Tuning a minibinder against a bacterial ribonuclease P protein

A phenylalanine on a helix of the bacterial ribonuclease P protein component was the landmark of this binding site. Beside it lay a sheet with hydrophobic side chains and an open edge, flanked by lysines and arginines. A script changed a 63-residue minibinder step by step, always working from the best design so far, called the parent. All structures and binding effects here came from computation, with nothing measured.

Target sequence: MRNTYPKREKLKSKKRIERLFEEGRSVKSYPLRMVYLPEELSPETQDLRLQAQVGVSISKRNFKLAVHRNRIKRLMREAYRLNKGVIDTKGTTFVMLIIYTGREELTQHEVSKAMVKLLKRFNDAITPS

Starting binder: DEEFDFEFDYAEMMGSEKFQRLFRMYVERNGISIEEADDDDYEEAVLFTIAIILLLEALEDDD

The predicted pose of the binder on its target:
């Protein structure tokens, strides 16, 4: 995507990319992987019930037909929505991208089981020891 | 309703200059030898790099 801003705005964007790379982390539970990073919002907009901004993604390589990709993305969104209560970010908002890496189209039940494990691993990873 | 629905093509992403620069940063920072990395380490580096690119695009659209 072409950016319409001047070069100095592109430089700021490059520094943001480098910072995201340093702060980004991942967890996995086949067929799911999540890449996440903390997003510092202003303190007055912080809401404990608003813990994450979540995206889902899938590779065109593993699923050539859009109907299958759209179903898998819907399965991931539904699994997240139903199970997000297992995480506690303790006031930090995260930006997350969940990637379906499997080559087989799994059932809602299978995706939900993987999602629960993924979210628990996320929760463990962000919890101070 | 969904803020970050993405589809990606591995060849398109991996062929871009942005991917190649960020992937190099990842492997150097994590001490990964491309020639000796197992498939999981390699896949992790690729998917992490793709994910950061996709997340950046979503965040830039909100600016």
């Amino acid at each position: 995507m072409r950016n319409t801003y001047p070069k100095r705005e592109k430089l700021k964007s490059k520094k943001r990319i480098e910072r995201l790379f340093e702060e980004g982390r991942s967890v996995k539970s086949y067929p799911l992987r999540m890449v996440y990073l903390p997003e510092e919002l202003s303190p007055e907009t912080q809401d404990l019930r608003l813990q994450a901004q979540v995206g889902v993604s899938i590779s065109k390589r593993n699923f050539k037909l859009a109907v299958h990709r759209n179903r898998i993305k819907r399965l991931m969104r539904e699994a997240y929505r139903l199970n997000k209560g297992v995480i506690d970010t303790k006031g930090t908002t995260f930006v997350m991208l969940i990637i379906y890496t499997g080559r087989e189209e799994l059932t809602q039940h299978e995706v939900s089981k993987a999602m629960v494990k993924l979210l628990k691993r996320f929760n463990d990873a962000i919890t101070p020891s | 309703d969904e803020e970050f629905d993405f589809e990606f093509d591995y060849a398109e992403m991996m062929g871009s200059e942005k991917f190649q620069r960020l992937f190099r940063m990842y492997v150097e920072r994590n001490g990964i030898s491309i020639e000796e990395a197992d498939d999981d380490d390699y896949e992790e580096a690729v998917l992490f790099t793709i994910a950061i690119i996709l997340l950046l695009e979503a965040l830039e659209d909100d600016d």

The binder began with a strand paired against the target's edge at V56 and I58. Its second helix covered the landmark, target F21, and its third lay across the target's helix and sheet.

The first step, L56N, ranked higher. The leucine, on the binder's third helix, had rested against target I17 and L20. Asparagine kept that contact and added a hydrogen bond to target R16, suggesting that a small polar group suited this border between hydrophobic and charged surface. The change was carried forward.

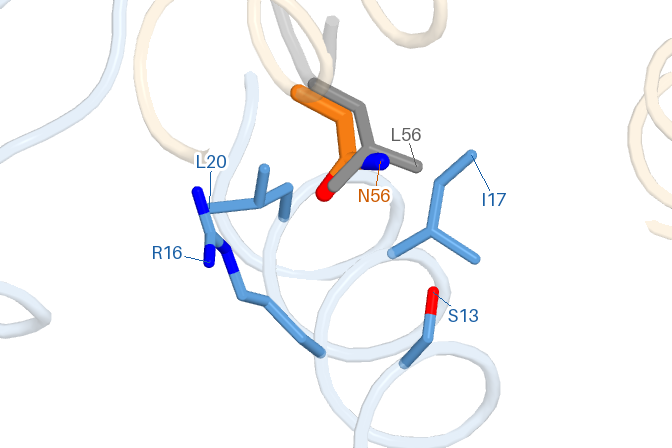
L56N near target R16, I17 and L20, with the old side chain gray, the new one orange and target residues blue. Each close-up shows one of several predicted models, with close polar atoms joined by dashes; the text counts only contacts that most of the models share.

D1S/I52A was computed to be unfavorable. Binder I52 had covered target L20 and F21, whereas alanine met I17 and F21 with much less bulk. Position 1 only grazed the target either way, so poorer hydrophobic filling was the likelier cause.

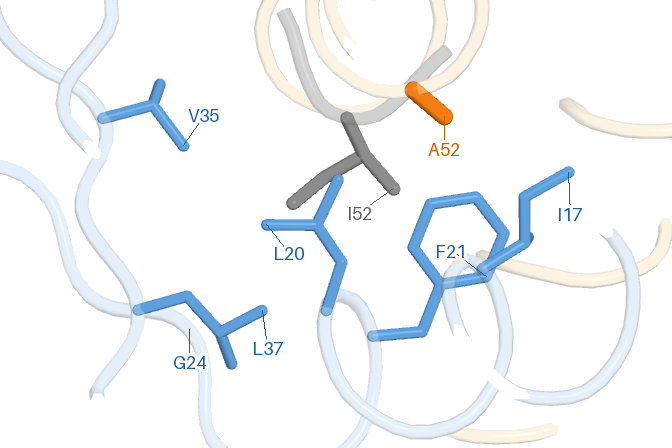
I52A among target I17, L20 and F21.

With F48M/L55I, predicted binding was reduced. Binder F48, on the third helix, had spanned target F21, G24, R25 and V35, but methionine reached only V35. Isoleucine at 55 kept target L37 and L97 and added L20 and V95, which pointed toward the missing ring as the cost, though neither change was tested alone.

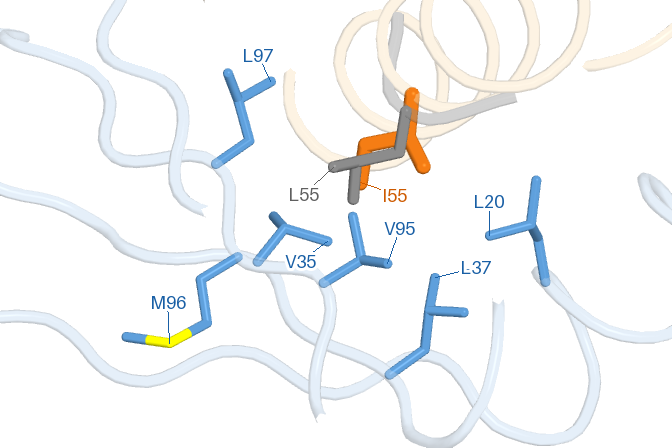
L55I beside target L20, L37, V95 and L97.

E7V/D63E left predicted binding essentially unchanged, and the parent stayed. On the binder's strand, valine gave up the glutamate's salt bridges to target R69 and K73 while still touching K60 and R69. Position 63, at the tail, made no lasting contact. Those bridges therefore seemed dispensable.

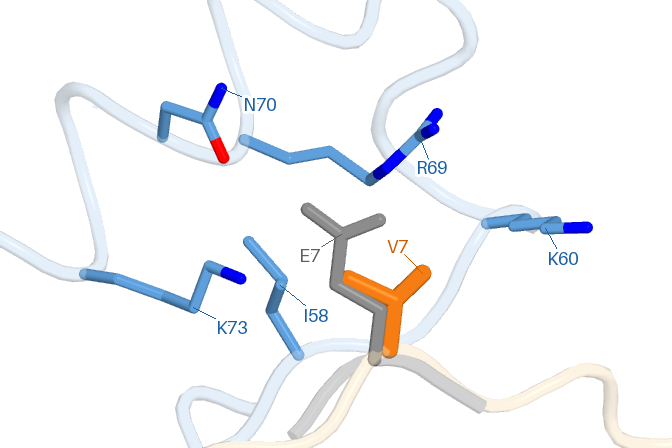
E7V near target K60, R69 and K73.

F48P/N56E ranked far lower. Proline merely brushed target V35, abandoning the patch the ring had covered, and it lacks the backbone NH that a helix uses for hydrogen bonding. Glutamate at 56 kept target I17 but lost L20 and the bond to R16. Either change could have hurt.

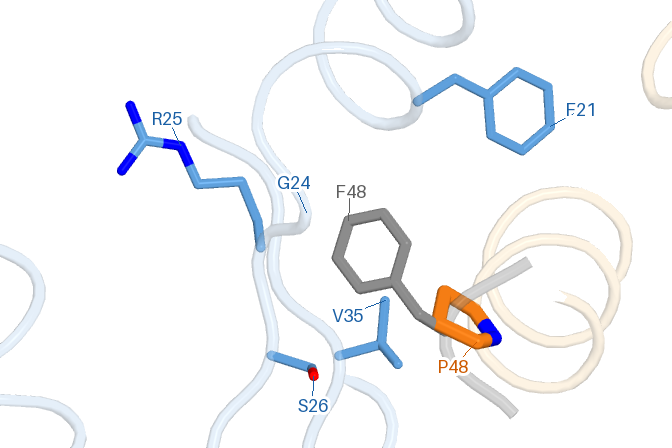
F48P with target F21, G24, R25 and V35.

R29K/F48H was less likely to bind, by the model. Histidine still met target F21 and G24 but not R25 or V35, so a smaller, more polar ring appeared to be an incomplete substitute. On the second helix, lysine traded the arginine's contact with target F21 for a hydrogen bond to the backbone of target E22.

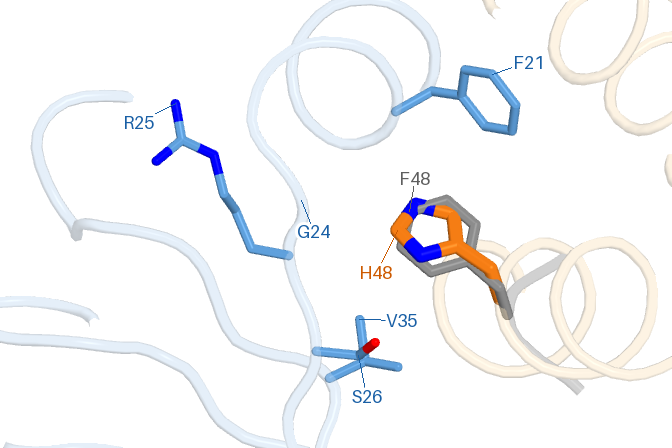
F48H with target F21, G24, R25 and V35.

L22N/E60K also ranked lower. Binder L22, on the second helix, had touched target I17 and F21, and asparagine retained only F21. Near the end of the third helix, lysine drew away from target R16, which the glutamate had leaned on. Lost hydrophobic cover and charge repulsion were both plausible causes.

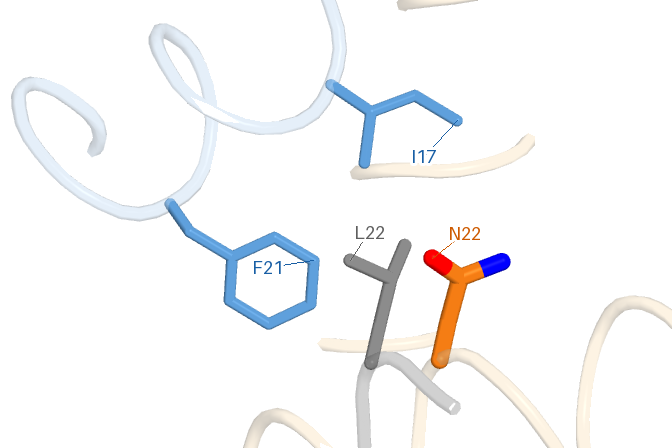
L22N beside target I17 and F21.

D5M/E7W was computed to be strongly unfavorable. The two strand acids had formed salt bridges with target R69, K73 and R77. Methionine touched R77 and tryptophan touched I58 and K73, but neither could pair with a charge. The binder shifted, and its F6 lost a backbone hydrogen bond to target I58. Removing both acids, or adding so much bulk, may have disturbed the strand pairing.

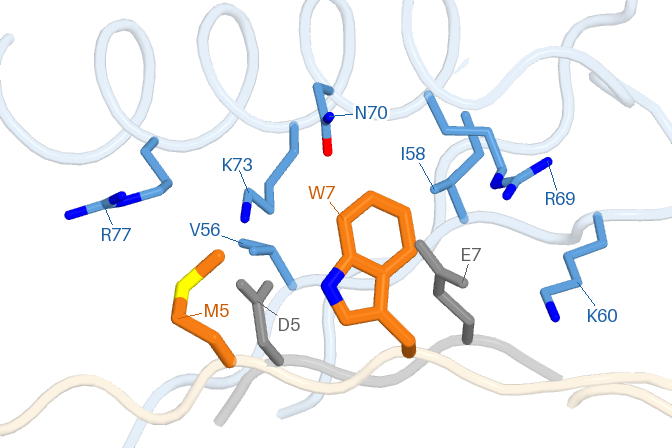
D5M/E7W near target I58, R69, K73 and R77.

For Y26M/L47I, predicted binding was reduced. Methionine on the second helix still touched target F21, and isoleucine on the third kept target R33 and added T101. The contacts did not explain the decline.

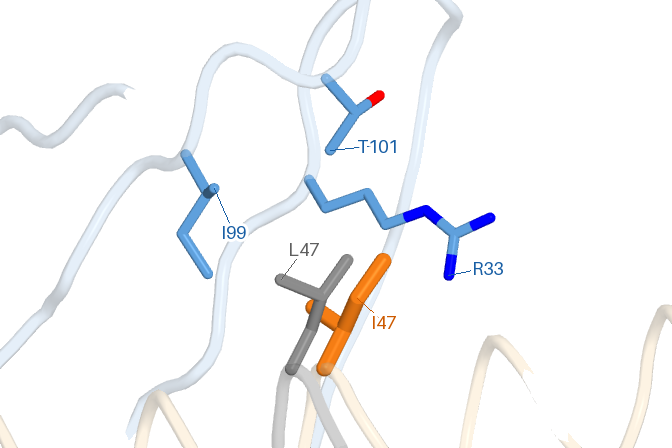
L47I near target R33, I99 and T101.

D5E/T49V ranked higher and became the parent. The longer acid kept the same contact with target V56 and the salt bridges to K73 and R77. On the third helix, valine lost the threonine's faint touch on target F21. Meanwhile, binder E2 and F4 gained backbone hydrogen bonds to target V54. Extended strand pairing may have helped, but neither change could be credited alone.

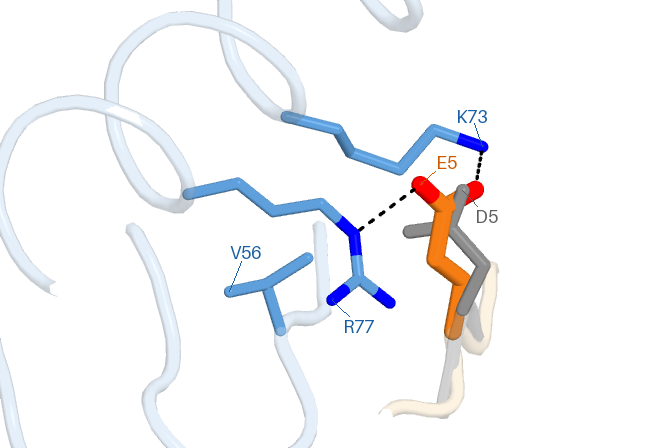
D5E with target V56, K73 and R77.

L55K was far less likely to bind, by the model. The leucine had sat among target V35, L37, V95 and L97, and with lysine the binder could no longer be placed reliably. The likely reason was the cost of burying a charge against this hydrophobic sheet.

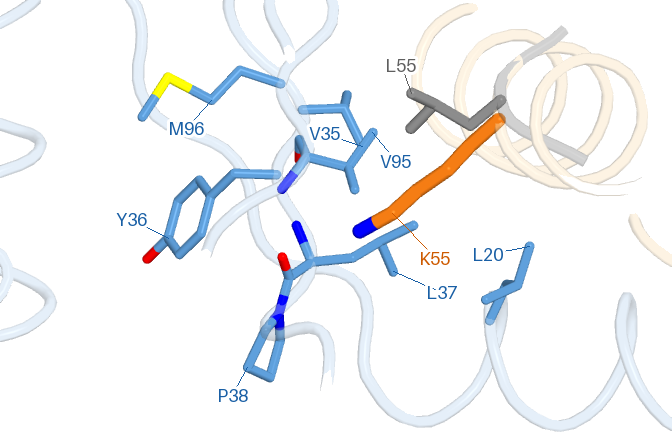
L55K laid onto the parent's pose, near target L20, V35, L37 and V95.

L55Y ranked lower. Tyrosine reached target L20, L37, V95 and L97 and hydrogen-bonded to E39, but left V35. Binder L47 and L54 also lost their contacts with target R33 and L97, respectively. The larger ring may have nudged the helix off the sheet, outweighing its new bond.

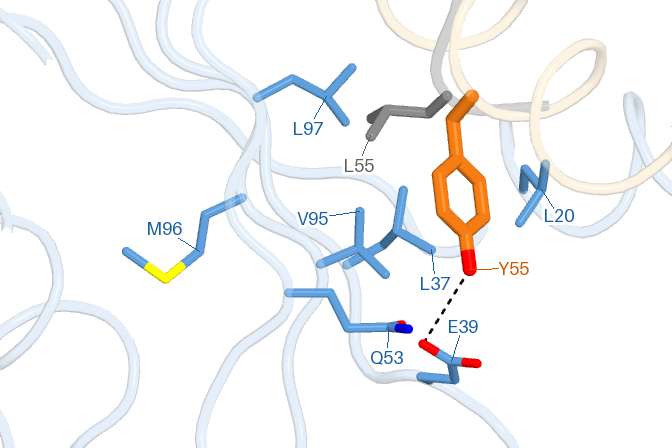
L55Y among target L20, L37, E39, V95 and L97.

F4I/E7D ranked about level with the parent and was not kept. On the strand, the phenylalanine had covered target Q53, V54, G55 and V95. Isoleucine touched only G55, keeping the backbone bond to V56 but not to V54. Aspartate at 7 preserved the salt bridges to target R69 and K73. Either the ring mattered little or the two changes offset each other.

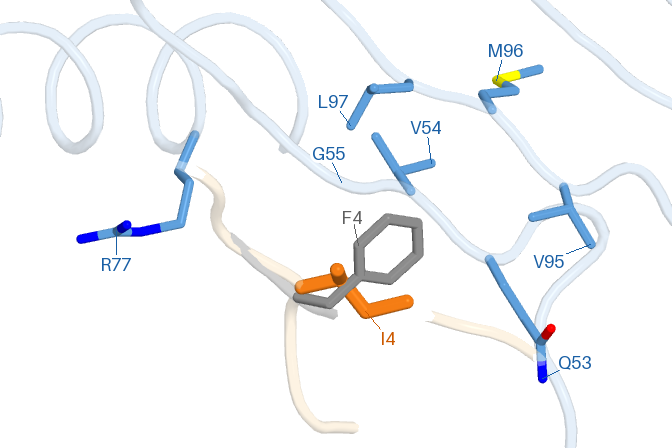
F4I near target Q53, V54, G55 and V95.

E3R/L47T was computed to be unfavorable. Position 3, just before the binder's strand, only skimmed target V54 and R77 in either form, and threonine at 47 still touched target R33. The contacts said little, though arginine near R77 could bring repulsion, and threonine suits a helix less well than leucine.

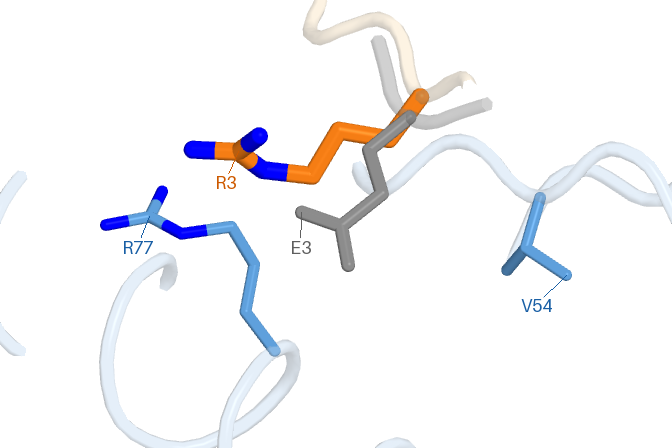
E3R near target V54 and R77.

With F4H/L54A, predicted binding was sharply reduced. Histidine kept the backbone bonds to target V54 and V56 but lost the phenylalanine's side-chain contacts. On the third helix, alanine scarcely reached target L97, which the leucine had covered. Thinning the hydrophobic cover of the sheet from both positions was probably too much.

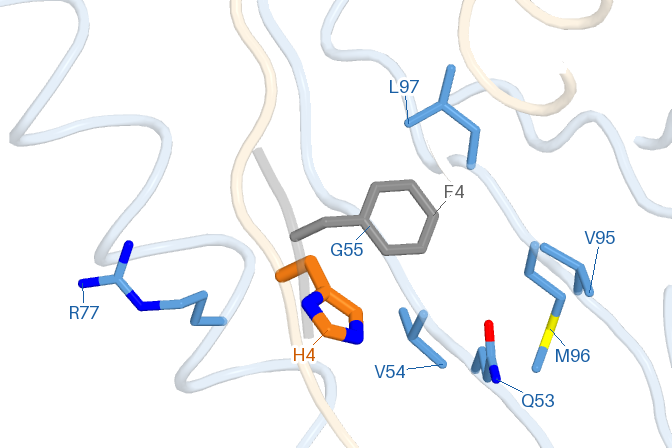
F4H near target Q53, V54, G55 and V95.

I52A/N56L ranked far lower. Alanine kept target L20 but lost F21, while the restored leucine at 56 touched target R16 and I17 in place of I17 and L20. Leucine had already fared worse than asparagine there, and I52A had featured in an earlier decline, so both probably contributed.

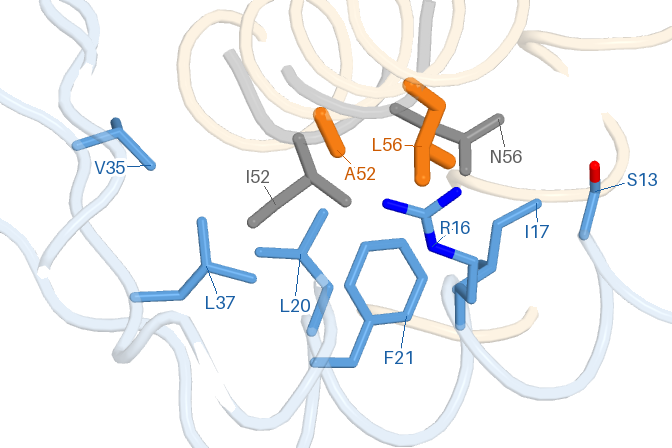
I52A/N56L with target R16, I17, L20 and F21.

E7D/D62Q improved predicted binding and was kept. Aspartate again held the salt bridges to target R69 and K73. At the end of the third helix, glutamine hydrogen-bonded to target Q53, where the old aspartate had no lasting partner, and binder D63 gained a salt bridge to target R16. The new contacts favored D62Q as the explanation, but no variant isolated it.

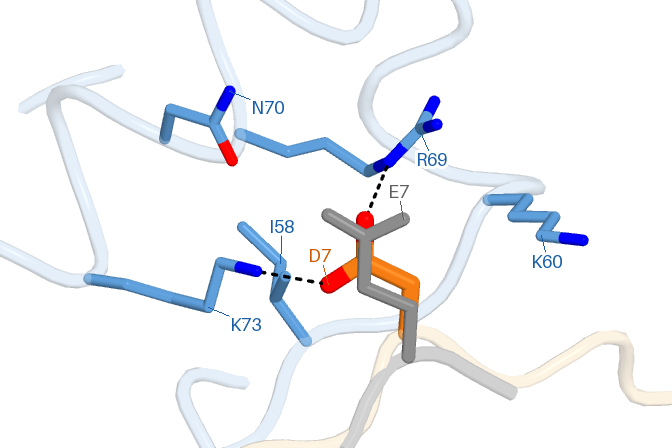
E7D with target K60, R69 and K73.

That design, carrying D5E/E7D/T49V/N56 in its strand and third helix along with D62Q, was the overall best. It ranked far higher than the start, with a confidently predicted interface.

Final binder: DEEFEFDFDYAEMMGSEKFQRLFRMYVERNGISIEEADDDDYEEAVLFVIAIILLNEALEDQD

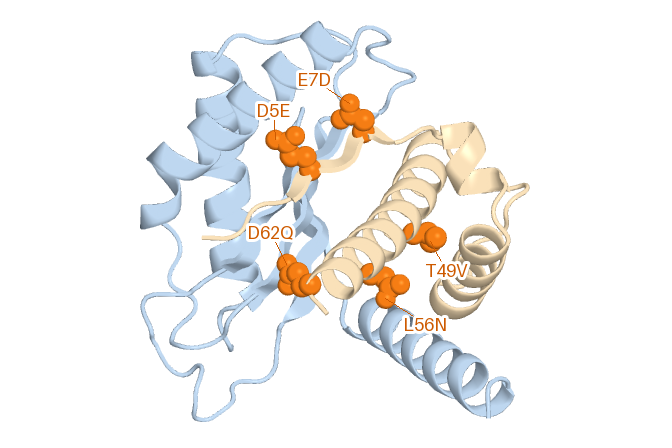
The final complex, with the target pale blue, the binder pale orange and side chains that differ from the start as orange spheres.

The predictions favored a binder strand paired with the target's edge from V56 to K60, with acids at binder positions 5 and 7 facing target R69, K73 and R77. Position 7 also tolerated valine, and position 4 appeared to accept either phenylalanine or isoleucine. Binder F6 and F8 supplied backbone pairing but were never varied.

On the helices, the predictions favored hydrophobic cover: binder L22, Y26, F48 and I52 around target F21, and binder L54 and L55 on the sheet near target L97. Leucine at 55 beat both lysine and tyrosine in single changes, while the other preferences rested on paired ones. At the rim, asparagine was preferred to leucine at binder position 56, and glutamine at 62 offered a partner for target Q53. The things to avoid, by the model, were a charge or a large ring at 55, replacing the phenylalanine at 48, shrinking 52 or 54 to alanine, and swapping both strand acids for bulky hydrophobic residues.